# Reshaping a nanobody interface against RecX

The starting design is a nanobody modelled on a largely helical, lysine- and arginine-rich surface of the regulatory protein RecX from Teredinibacter turnerae. All structures and binding outcomes described here are computed predictions, not assay results.

Target sequence: MNLQTSASSELVAYAYNSALGLLARREHSVKELRAKLKTKLTSKNSSDPTAVSLALDSVEEKLVEDGYLSDERFAEVYARARIRKGFGTERLRMELKEKGIGPGLADDVLERYTDAISTEILNTWRKKFGRLPADFKEKGKQQQFLRYRGYRAEEIECLFDSLVAQEHVDL

Starting nanobody: QVQLQESGGGLVQAGGSLRLSCAASGSPPSDYEVTWYRQAPGKQREWVATMYDEGFISYASSVEGRFTLSRDNAKNTVYLQMNSLKPEDTAVYYCNLDDDRGDYWGQGTQVTVSS

Predicted complex (target, then binder):
Amino acid sequence: MNLQTSASSELVAYAYNSALGLLARREHSVKELRAKLKTKLTSKNSSDPTAVSLALDSVEEKLVEDGYLSDERFAEVYARARIRKGFGTERLRMELKEKGIGPGLADDVLERYTDAISTEILNTWRKKFGRLPADFKEKGKQQQFLRYRGYRAEEIECLFDSLVAQEHVDL
Amino acid sequence: QVQLQESGGGLVQAGGSLRLSCAASGSPPSDYEVTWYRQAPGKQREWVATMYDEGFISYASSVEGRFTLSRDNAKNTVYLQMNSLKPEDTAVYYCNLDDDRGDYWGQGTQVTVSS
Repeated sequence: MNLQTSASSELVAYAYNSALGLLARREHSVKELRAKLKTKLTSKNSSDPTAVSLALDSVEEKLVEDGYLSDERFAEVYARARIRKGFGTERLRMELKEKGIGPGLADDVLERYTDAISTEILNTWRKKFGRLPADFKEKGKQQQFLRYRGYRAEEIECLFDSLVAQEHVDL
Repeated sequence: QVQLQESGGGLVQAGGSLRLSCAASGSPPSDYEVTWYRQAPGKQREWVATMYDEGFISYASSVEGRFTLSRDNAKNTVYLQMNSLKPEDTAVYYCNLDDDRGDYWGQGTQVTVSS
């Protein structure tokens, strides 16, 4: 009778192999992967939550040790993809928190991309609107969209100052 | 994989109404952004309205008060109710769904408002 020198070796092996399949498709945060594995282990009719929790702890540690699982790598890949899709710092901070990324790591990753975000706001605006607002009411609606996408007030102000300056040059 | 189908366009007299539909098939997520655009011949594509994933809605000034976005989650369909139509509303109307997986467009539906 193995008193736990390990969680169930069958349960651990099943979870580890399942995790490799998920990670082969894309990076996951520790929180996201754990949630998916918990669902899979529970659907195998495991009735012992403690055994499931021990197996998840064991697999998580091994995946990190083996280099297959990294919150830092996930946060970087996730941030790059979201920036390209037109999201700013404040939206990304909230999304990373929801994925289980600590505020220190989230801040470090987002600081790395400050310039990229400030550059991408133009592409985001161009894709959505592509024309200067006709009046103050329309400007407010465009700003609302950019705030929803998580751009900071300074970035939004700088964008519109830039667009107005370019319009005068092109005249 | 999401596919969008617009419908409900047609010919209508000024002052009339139409309801456009944008039906999503596949596995659309619950947290997506839906935008209606329109494009008249020879003109740049114009933003009309956006519904954000939490249900908040923003309208272009040219249509505010006349157009209403709504959503039926059971049918995975978004509606654009267009009232008090004007000849300048004449365009092909496009539905855009934007979510984590991608940026999806329908084929467009023609709306023609005669005076």

Residues are numbered sequentially along each chain, not by an antibody scheme. The nanobody's CDR1 meets target K128 and R149, and its CDR2 lies against Q144, F145 and Y148. Its acidic CDR3 pairs with target R82, K85, K127 and R149, while its framework reaches F129, R131, K137, E138 and K141.

Each variant carries one swap in the nanobody and is compared with the template, the best design so far.

## 1. D100G

D100G, in CDR3, scores below the template. Aspartate forms a salt bridge with target R82, whereas glycine only grazes R84 and K85. The nanobody's D98 and D99 also lose their bonds to K85, suggesting that D100 helps position the loop.

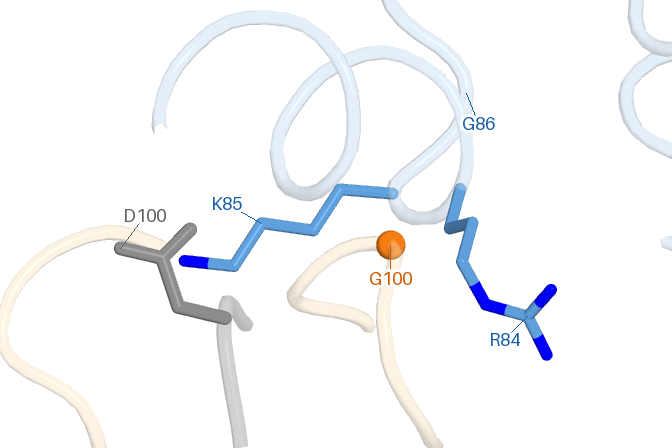
D100G near target R84, K85 and G86, with the old binder laid onto the new pose, the old side chain gray, the new residue orange and target residues blue. These views use one predicted model apiece and draw its polar contacts as dashes; a bond that most other predictions lack is treated as absent in the text.

## 2. D100T

Threonine at the same position, D100T, is predicted to diminish binding. It rests against target R82 but cannot form a salt bridge. Both replacements remove the negative charge, which is probably what this site values.

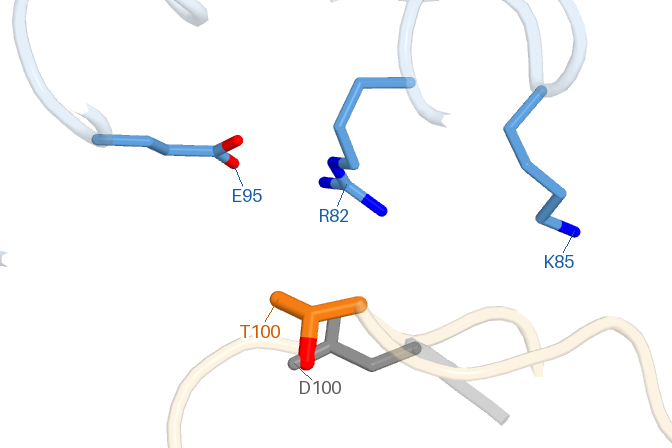
D100T with target R82, K85 and E95.

## 3. T50Q

The CDR2 swap T50Q scores far below the template. Threonine lies against target K128 and hydrogen-bonds to it. The glutamine variant yields no reliable pose, so its contacts are unknown, but the longer side chain may not fit.

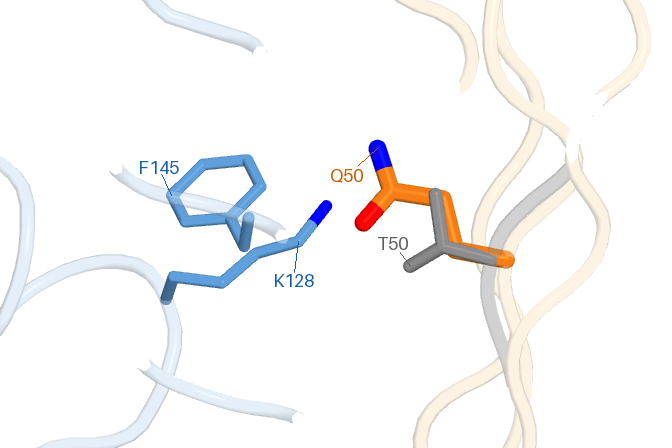
T50Q laid onto the earlier design's pose, beside target K128 and F145.

## 4. T35I

T35I, in CDR1, is predicted to diminish binding sharply. Threonine's hydroxyl hydrogen-bonds to target K128, and isoleucine offers only hydrocarbon in its place. The variant cannot be placed with confidence, plausibly because the lysine needs a polar partner here.

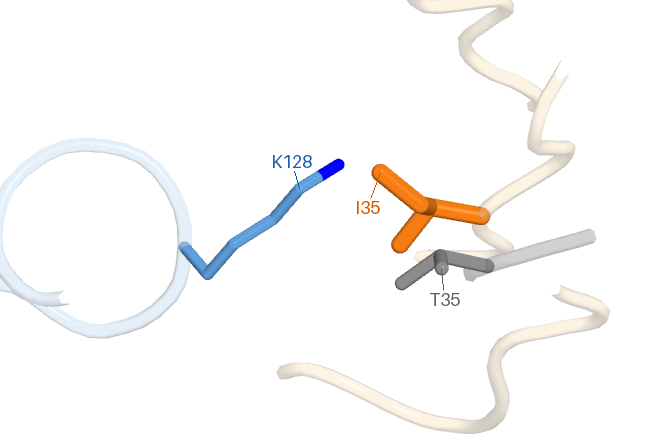
T35I beside target K128.

## 5. D98F

With D98F in CDR3, the variant scores above the template. Aspartate forms salt bridges with target K85 and R149, while phenylalanine lies against F87 and R149. The backbone hydrogen bond from the nanobody's D99 to K85 also disappears. Covering an aromatic ring and the flat face of an arginine apparently outweighs these polar losses. F98 joins the template.

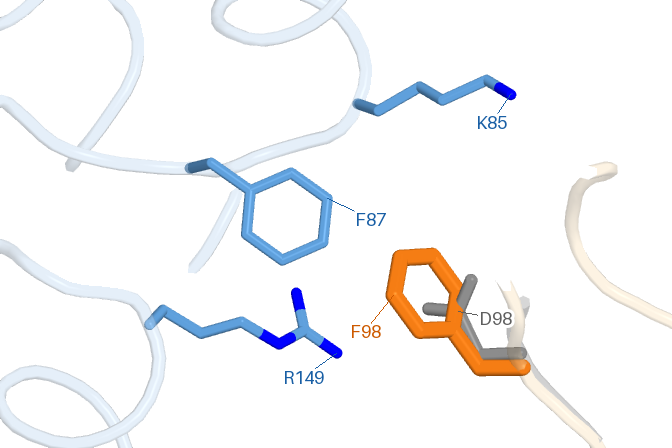
D98F with target K85, F87 and R149.

## 6. S58D

S58D, in CDR2, lowers predicted binding. Serine scarcely reaches target K141, whereas aspartate presses against it and forms a salt bridge. The added contact does not explain the result, though stripping water from a carboxylate may cost more than the pairing returns.

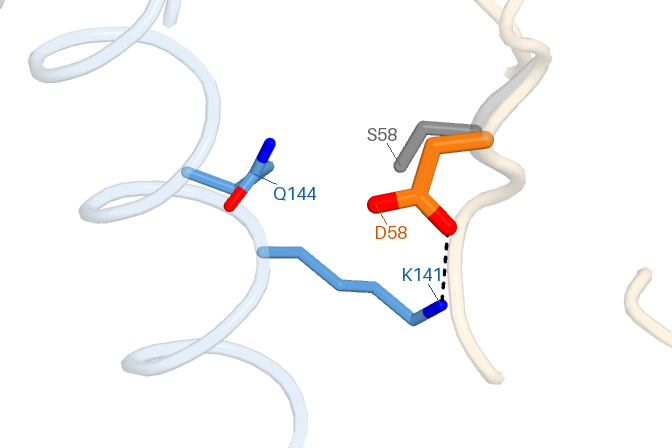
S58D with target K141 and Q144.

## 7. E33Q

The CDR1 variant E33Q falls far below the template. Glutamate forms salt bridges with target K128 and R149, and with glutamine no dependable pose emerges. Because the two side chains are nearly the same shape, the missing charge is the likely cause.

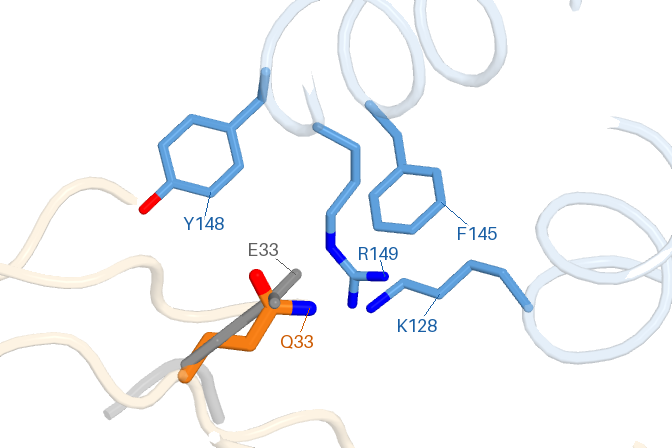
E33Q laid onto the earlier design's pose, among target K128, F145, Y148 and R149.

## 8. D103R

Reversing a CDR3 charge with D103R greatly diminishes predicted binding. Aspartate pairs with target K127, while the arginine variant has no trustworthy placement. A long, positive side chain would presumably be repelled by this basic patch.

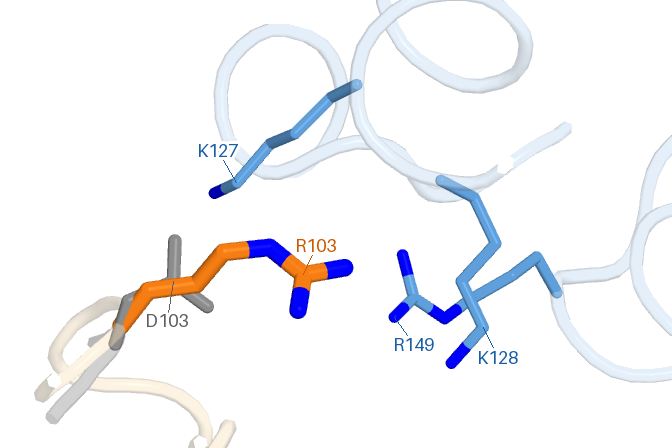
D103R laid onto the earlier design's pose, near target K127, K128 and R149.

## 9. Y52M

Y52M, in CDR2, is predicted to boost binding. Methionine lies against target F145 and Y148, just as tyrosine does, so the contact changes occur around it. The nanobody's Y37 gains a hydrogen bond to the K128 backbone, F56 reaches Y148, and F98 trades R149 for K85. Its T50 loses the hydrogen bond to K128.

A flexible hydrophobic chain may let the surfaces settle together better than a rigid ring does. The template now carries M52 and F98.

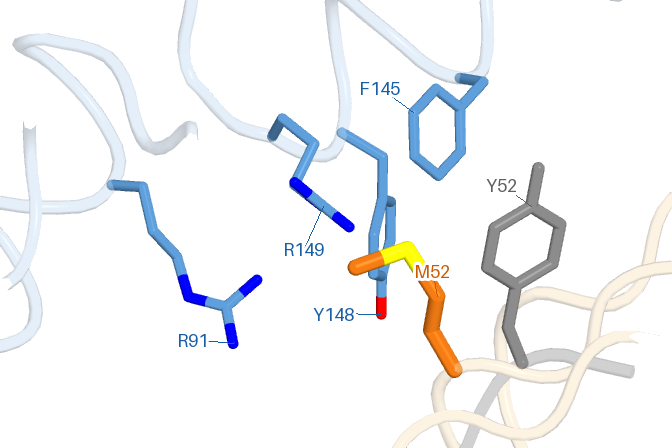
Y52M with target R91, F145, Y148 and R149.

## 10. S58I

Isoleucine at CDR2 position 58, S58I, scores above the template. Where serine only brushes target K141, isoleucine nestles against K141, Q144 and F145, and the nanobody's F98 regains R149. Considered alongside aspartate, this suggests a site that favors nonpolar filling over charge pairing. I58 is carried forward.

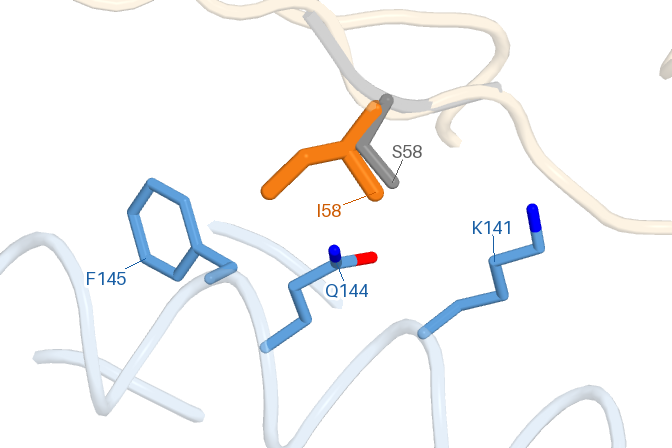
S58I with target K141, Q144 and F145.

## 11. I58R

I58R is predicted to diminish binding steeply. Isoleucine's fit against target K141, Q144 and F145 gives way to an uncertain pose. Arginine is longer and brings a positive charge toward K141, and either feature could be responsible.

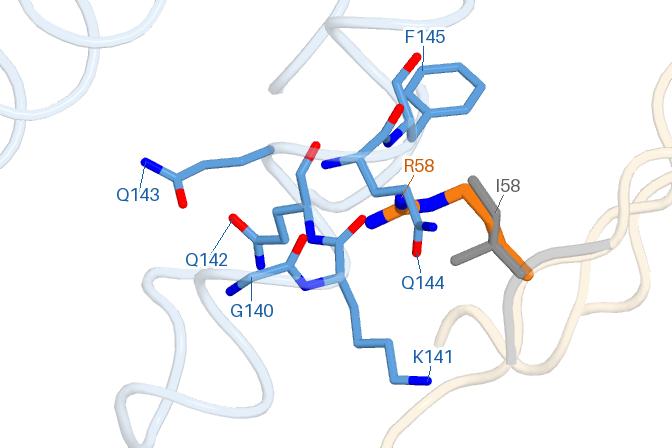
I58R laid onto the earlier design's pose, beside the target stretch from G140 to F145.

## 12. I58Y

The aromatic swap I58Y also scores far below the template. No convincing pose shows tyrosine taking over isoleucine's contacts with target K141, Q144 and F145. Tyrosine is uncharged, so its result and arginine's together point to limited room.

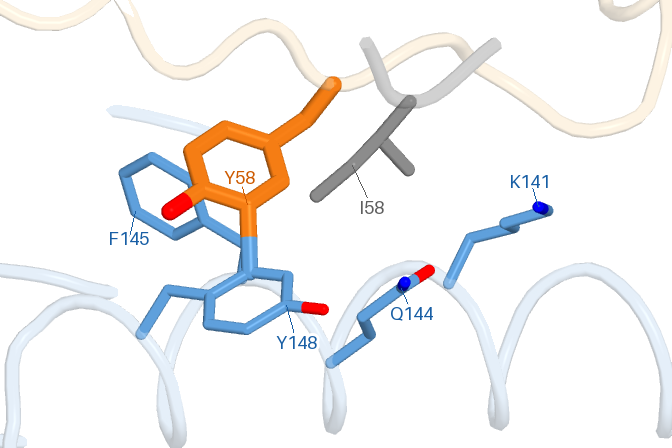
I58Y with target K141, Q144, F145 and Y148.

## 13. G102T

Predicted binding declines with G102T in CDR3. Both residues make only glancing contact with target K85. The nanobody's R101 gains a backbone hydrogen bond to K85, but T50 loses F145 and F98 loses R149. Glycine may permit a loop shape that a branched residue disturbs.

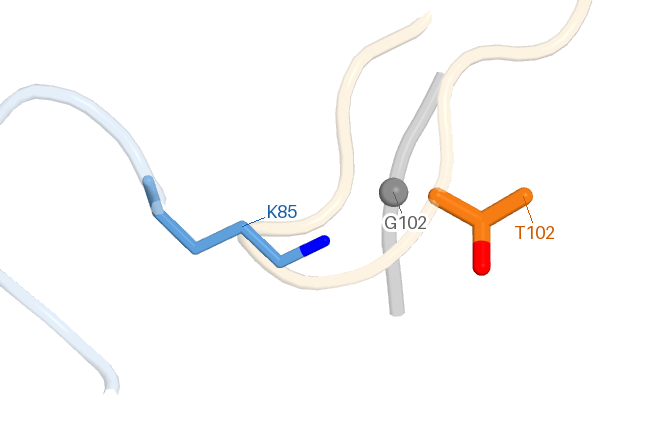
G102T beside target K85.

## 14. T50Y

T50Y, in CDR2, scores far below the template. Threonine by now rests on target F145, and tyrosine does too. Although the nanobody's E46 gains a salt bridge with R131, E33 loses its bridge to K128, Y37 leaves K128, and M52 leaves F145. As with glutamine, extra bulk seems the problem, here displacing neighbors from their partners.

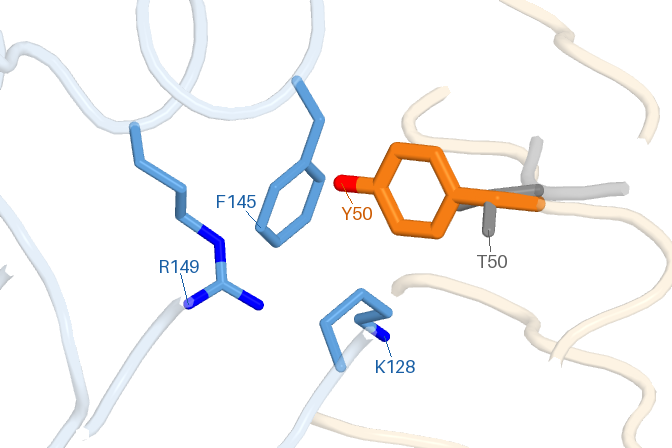
T50Y with target K128, F145 and R149.

## 15. F56N

The CDR2 variant F56N scores about level with the template. Phenylalanine covers target Q144 and Y148, while asparagine just skims Q144. The nanobody's E33 gains contact with F145 and Y148, including a hydrogen bond to the latter. Meanwhile, Y37 loses K128, W47 loses K141 and I58 loses Q144. These changes appear to offset one another, and the template keeps F56.

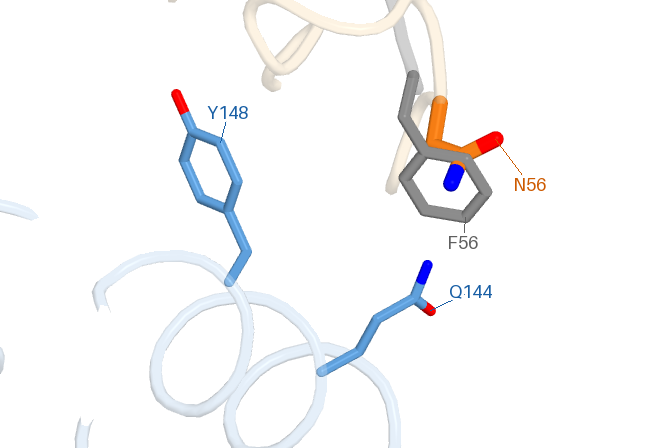
F56N with target Q144 and Y148.

## 16. T35P

Proline in CDR1, T35P, is predicted to diminish binding greatly. The hydrogen bond to target K128 is gone, and the nanobody adopts a different pose, with proline against Y148. Like isoleucine, proline lacks the hydroxyl, and it may also distort the backbone.

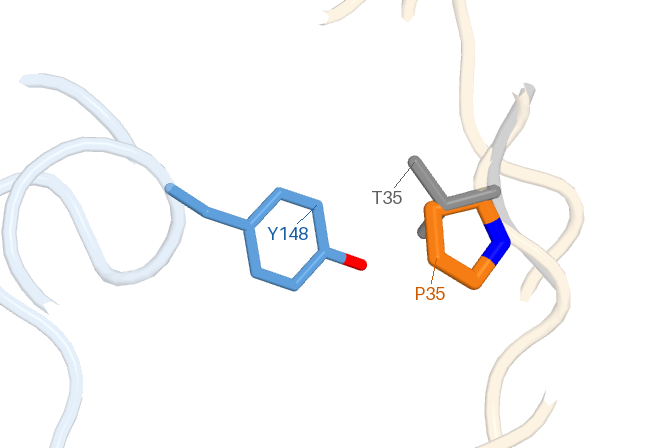
T35P near target Y148, with the old binder laid onto the new pose.

## The resulting design

The best design combines Y52M, S58I and D98F. It scores far above the starting nanobody, and its interface is predicted with confidence.

Final nanobody: QVQLQESGGGLVQAGGSLRLSCAASGSPPSDYEVTWYRQAPGKQREWVATMMDEGFIIYASSVEGRFTLSRDNAKNTVYLQMNSLKPEDTAVYYCNLFDDRGDYWGQGTQVTVSS

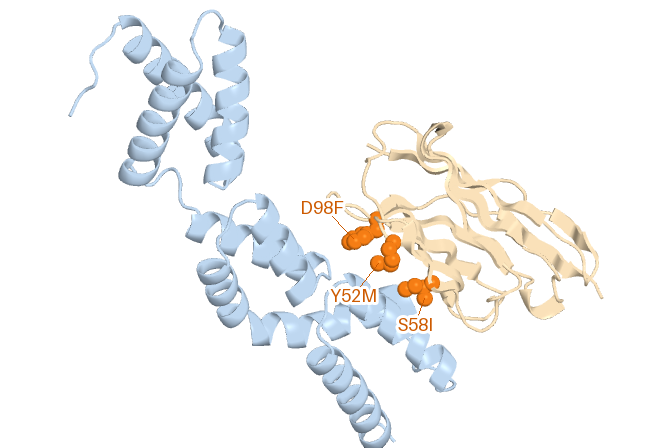
The final complex, with the target pale blue, the binder pale orange and side chains that differ from the start shown as orange spheres.

## What RecX wants from a binder

The predictions favor well-placed acids alongside fitted hydrophobic side chains. The nanobody's E33 pairs with target K128 and R149, D100 with R82, and D103 with K127, while T35 supplies a hydroxyl to K128. Its D53, E64, Y37 and W47 also contact the target, but no swap tests their importance.

For packing, the models prefer flexible methionine at nanobody position 52 against target F145 and Y148, compact isoleucine at 58 against K141, Q144 and F145, and phenylalanine at 98 against K85, F87 and R149. Position 56 tolerates either phenylalanine or asparagine.

The predictions argue against enlarging T50 or G102, placing bulky or charged residues at 58, replacing T35 with a nonpolar residue, and removing the negative charge at 33, 100 or 103. Even on this basic surface, a salt bridge is not always the preferred contact: at 58 and 98, a hydrophobic side chain scores above aspartate.